Reading a Nanobody Interface Through Its Substitutions

A tryptophan sits in a loop of the target, a DUF3783 domain-containing protein from Fournierella, just ahead of a helix rich in glutamate. That loop, the helix and a nearby strand form the core of the site for a nanobody. Every structure described here is a computer model of the two proteins together, and every outcome is predicted from such models, not measured.

Target sequence: MKAHIAALPPATALAWKVPEDSALDKVCTGAGVRLRTVKEEDLGRTVAALCGLPGAEEGGLNAGPADPTPALVLWGLDRKGLDAFLDRLKEAGVRIPLKAVVTDTNRAWTFAALLEELHAEHRAVQNDGK

Starting nanobody: EVQLVESGGRLVRTGGSLRLSCAASGLTVSNGLMSWFRQAPGKEREVVADIIANGRFTWHADFVKGRFTISRDNAKNTVYLQMNSLKPEDTAVYYCARPALLISGGYDHWGQGTQVTVSS

Numbering runs sequentially along each chain, not by an antibody scheme, and the target's tryptophan is W109.

What happens when the binder's CDR3 takes the substitution L102V?

Prediction: The modelled interface deteriorates sharply. L102 lies against target L98, L118, E121 and H122, with a backbone hydrogen bond to E121, whereas the valine variant finds no reliable placement. Valine may be too short to span this patch, and the starting design stays.

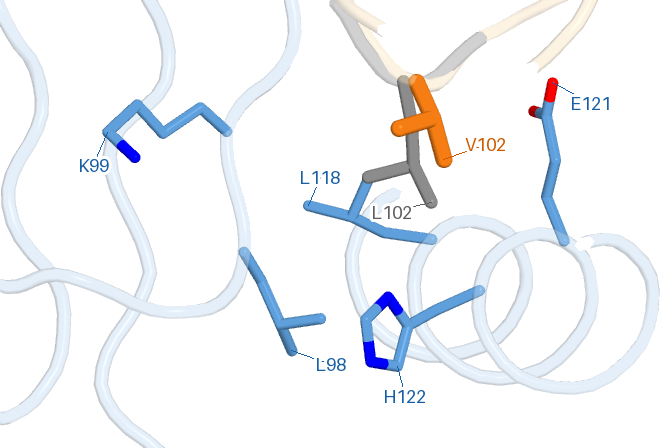
L102V beside target L98, L118, E121 and H122, with the old side chain gray, the new one orange and target residues blue. Here and below, any dashes link polar atoms that lie close in one sampled model; the discussion ignores those that don't recur across predictions.

How does the binder fare with I52K in CDR2 and L101I in CDR3 together?

Prediction: It is expected to bind far worse, and neither substitution is kept. I52 rests on target E117, while L101 meets target W109, E117 and L118 and hydrogen bonds through its backbone to E121. Lysine might seem a natural partner for glutamate, but no trustworthy complex emerges, and the two effects cannot be separated.

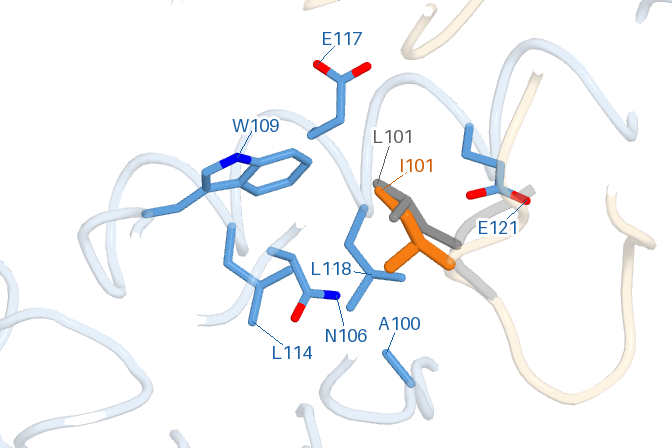
L101I among target W109, E117, L118 and E121.

What does a positive charge do in CDR2, through W59R?

Prediction: Computed binding is about unchanged. Tryptophan leans on target T105 and A108, while arginine only grazes D104 and T105. The ring seems dispensable here, but with no gain W59 stays.

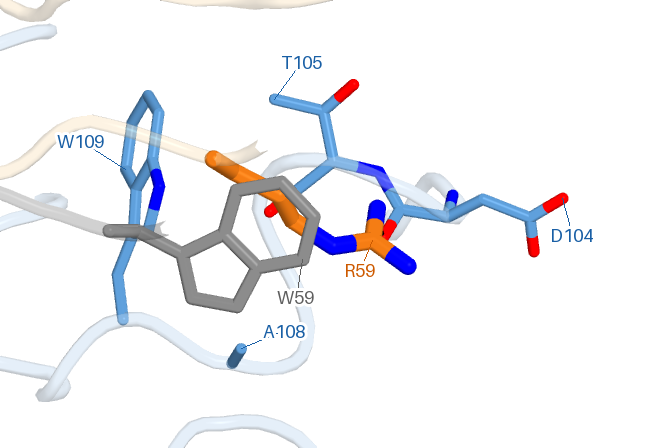
W59R near target D104, T105 and A108.

Does it matter where a CDR3 side chain branches, as in I103L?

Prediction: The variant performs much like the start in silico. Leucine keeps isoleucine's contacts with target L86, K99, A100 and V101, preserves the backbone-to-backbone hydrogen bond with K99, and also reaches L82. Either aliphatic shape appears to fit, and I103 is retained.

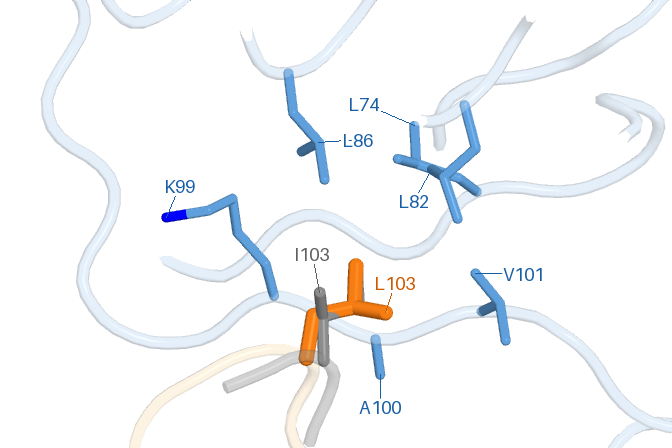
I103L amid target L82, L86, K99, A100 and V101.

What about the same kind of exchange next door, L102I?

Prediction: The modelled interface holds roughly steady, so L102 remains. Isoleucine loses target L98 but keeps L118, E121, H122 and the backbone hydrogen bond. Because isoleucine branches as valine does, valine's trouble probably lies in its smaller size.

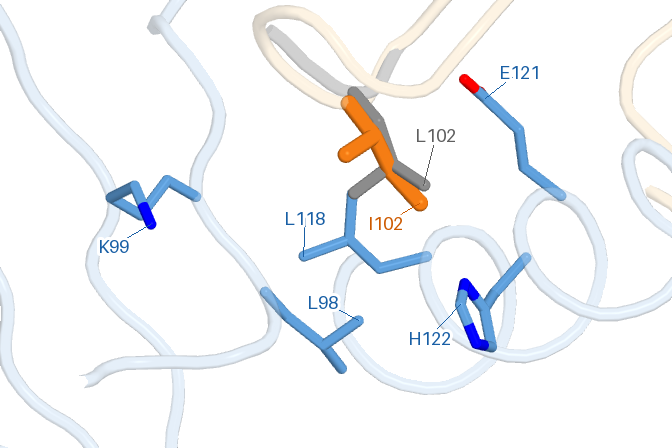
L102I beside target L98, L118, E121 and H122.

What follows from pairing G32Y in CDR1 with N54S in CDR2?

Prediction: The pair is predicted to boost binding greatly, and both substitutions enter the best design so far. Glycine hardly reaches target E117 and A120, whereas tyrosine lies on A124 and hydrogen bonds to D128 farther along the helix. Serine preserves asparagine's hydrogen bond to target E116. Tyrosine's added reach is a plausible explanation, although neither substitution is tested alone.

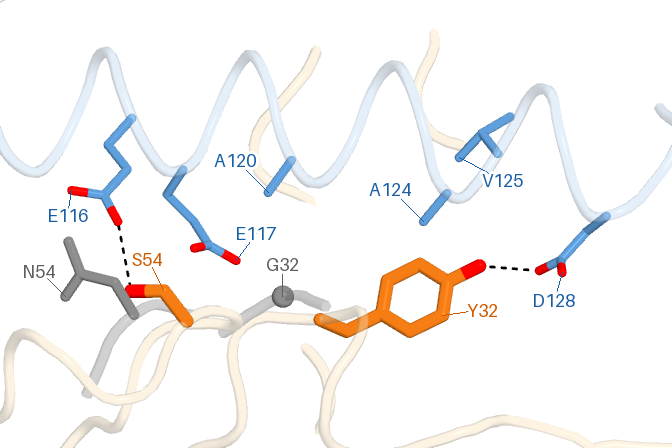
G32Y and N54S along target E116, E117, A124 and D128.

Suppose this design takes W59M in CDR2 and L102Y in CDR3. What then?

Prediction: It underperforms badly in silico and is set aside. Methionine keeps tryptophan's contact with target W109 but loses A108. Tyrosine retains leucine's partners and adds a hydrogen bond to target H122. Elsewhere, binder D50 loses its hold on W109, and binder S54 its hydrogen bond to E116. A local gain may thus come at a cost across the interface.

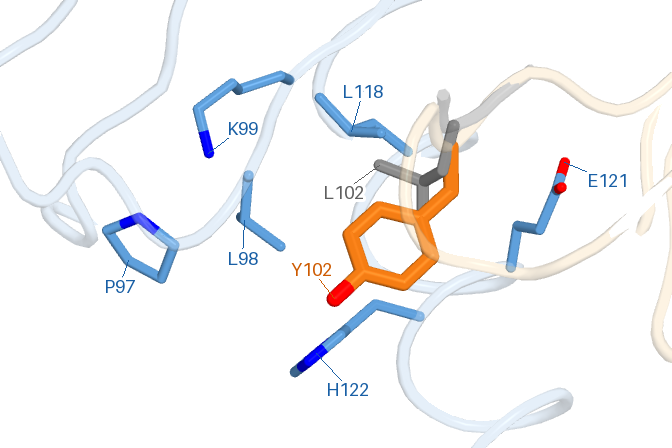
L102Y beside target L98, L118, E121 and H122.

How does the site respond to an aromatic ring in CDR3, with I103F?

Prediction: Modelled binding falls steeply, and I103 stays. Phenylalanine touches all of isoleucine's partners plus target L82, but the backbone hydrogen bond with target K99 disappears. Leucine reaches L82 with that bond intact, which suggests that the bulkier ring pushes the binder's backbone off the target strand.

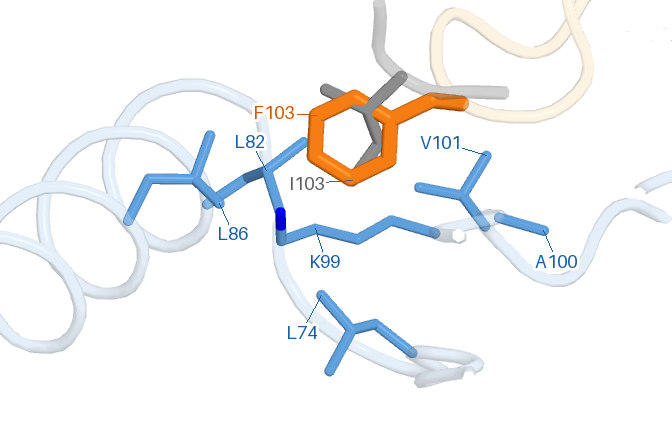
I103F amid target L82, L86, K99, A100 and V101.

What does proline do in CDR2, through I52P?

Prediction: The modelled interface improves, and P52 is carried forward. Isoleucine touches target W109 and E117 in the best design so far, while proline touches only E117. Binder S54 trades its hydrogen bond to target E116 for a backbone one to E117, and binder L33 lets go of E117. A more compact residue may allow the loop to settle differently.

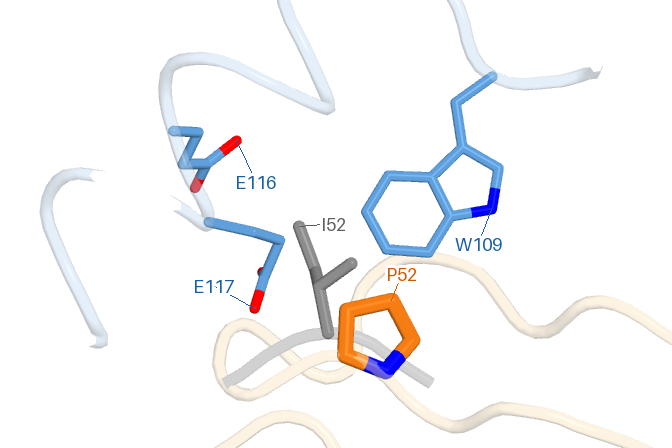
I52P near target W109, E116 and E117.

What is the effect of enlarging a CDR3 leucine, with L101F?

Prediction: The substitution is predicted to diminish binding severely and is dropped. Leucine nestles against target E117 and L118, but with phenylalanine the binder cannot be positioned with confidence. The ring may be too large for the space beside the helix.

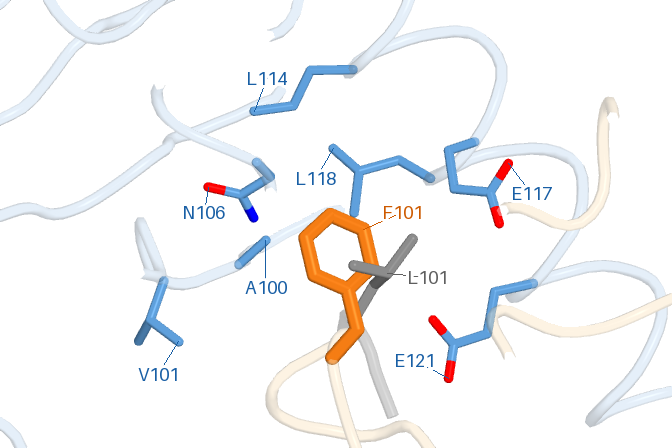
L101F among target L114, E117, L118 and E121.

And what does W59M do by itself in the binder?

Prediction: It makes little difference in silico, and W59 is kept. In this design tryptophan contacts target T105, whereas methionine contacts A108 and W109. This points to L102Y as the likelier cause of the earlier pair's decline, although binder position 52 has changed in between.

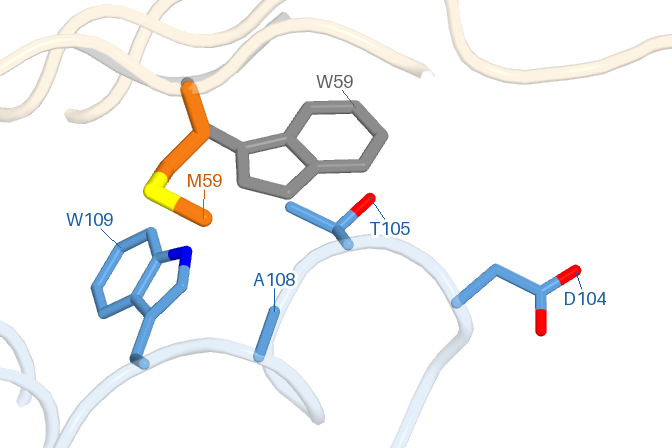
W59M near target T105, A108 and W109.

What if binder position 52 loses its side chain altogether, as in P52G?

Prediction: The variant outperforms the best design so far in silico and replaces it. Proline presses on target E117, which glycine only brushes. Binder F57 now reaches E117 and binder W59 reaches target W109, although some other contacts lapse, including the backbone bond from binder S54. The vacated space probably lets the neighboring rings move in.

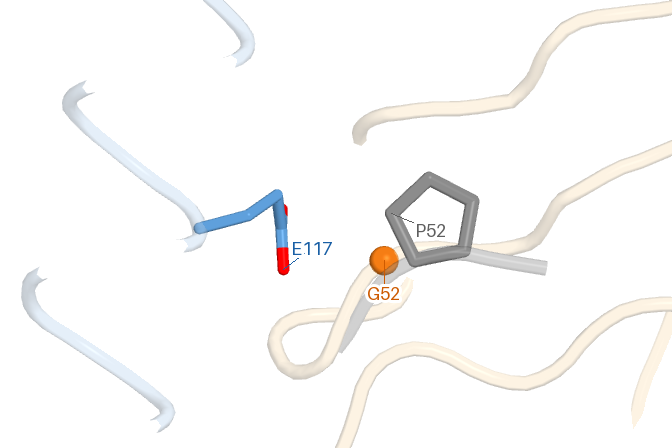
P52G facing target E117.

How do F57Y in CDR2 and A100P in CDR3 act together?

Prediction: The variant is predicted to bind worse, and neither substitution is adopted. Phenylalanine covers target W109, A113 and E117, while tyrosine keeps only A113 and hydrogen bonds to E116. Binder D50 also leaves W109 for target T105. Binder residue 100 skims target E121 as either alanine or proline. Reduced coverage of W109 may explain the decline, but an effect of proline on CDR3 cannot be excluded.

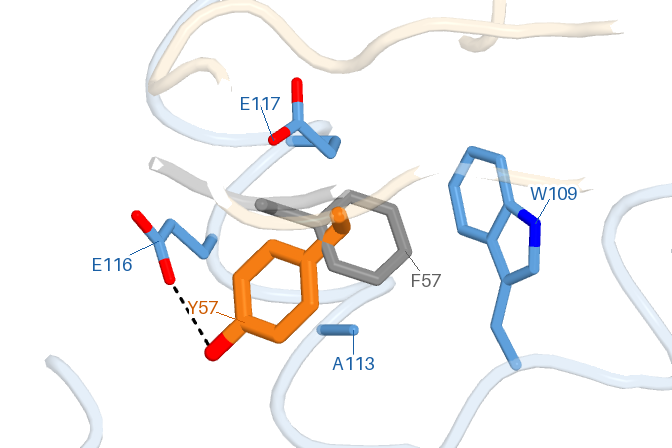
F57Y beside target W109, A113, E116 and E117.

What happens when CDR2 gains another ring, through G52F?

Prediction: The modelled interface deteriorates greatly, so G52 stays. Where glycine scarcely meets target E117, phenylalanine lies on W109, A113 and E117, exactly the contacts that binder F57 now loses. The new ring appears to displace its neighbor, consistent with a preference for small residues at position 52.

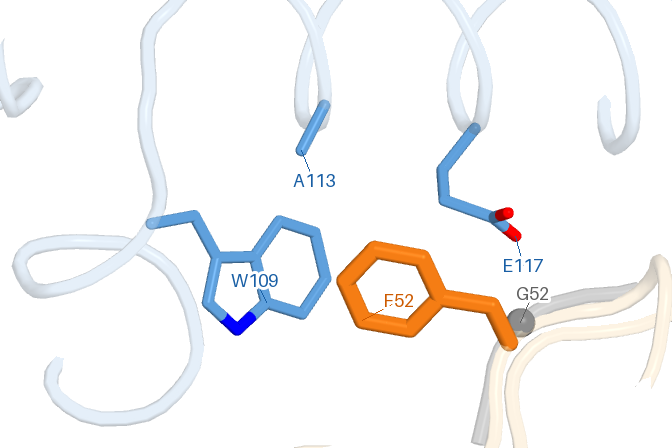
G52F against target W109, A113 and E117.

Does shortening a CDR1 side chain matter, as in L33V?

Prediction: Expected binding stays about level, and L33 is retained. Valine keeps leucine's contact with target W109 and adds E117, so either hydrophobic residue seems adequate.

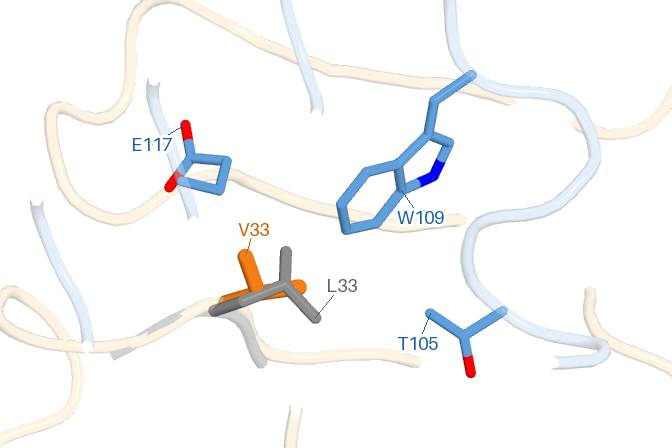
L33V near target T105, W109 and E117.

The best design overall carries G32Y, I52G and N54S, and it is predicted to bind far better than the start, with a confidently modelled interface.

Final nanobody: EVQLVESGGRLVRTGGSLRLSCAASGLTVSNYLMSWFRQAPGKEREVVADIGASGRFTWHADFVKGRFTISRDNAKNTVYLQMNSLKPEDTAVYYCARPALLISGGYDHWGQGTQVTVSS

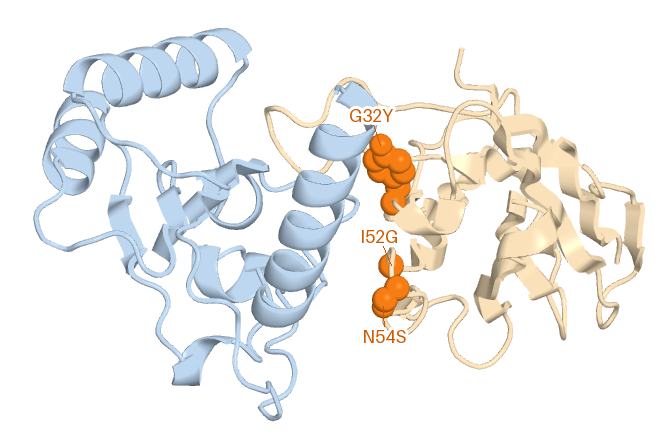
The whole final complex, with the target pale blue, the binder pale orange and the side chains that differ from the start as orange spheres.

What, then, does this target want from a binder? The predictions favor aliphatic side chains of moderate size in CDR3: leucine at 101, and leucine or isoleucine at 102 and 103. These cover the target's helix and strand while their backbones hydrogen bond to target E121 and K99, and binder R98 adds a salt bridge to E121. The models also favor the pairing of binder Y32, reaching target A124 and D128, with serine at 54.

Around target W109, they favor binder L33, a hydrogen bond from D50 and the ring of F57, with glycine at 52 apparently leaving room. Binder position 59 is tolerant, and 33 accepts valine. The predictions argue against valine at 102, phenylalanine at 52, 101 or 103, and probably tyrosine at 102. In these models, an added contact is a poor trade when it costs the backbone pairing with target K99 or displaces a neighbor from W109.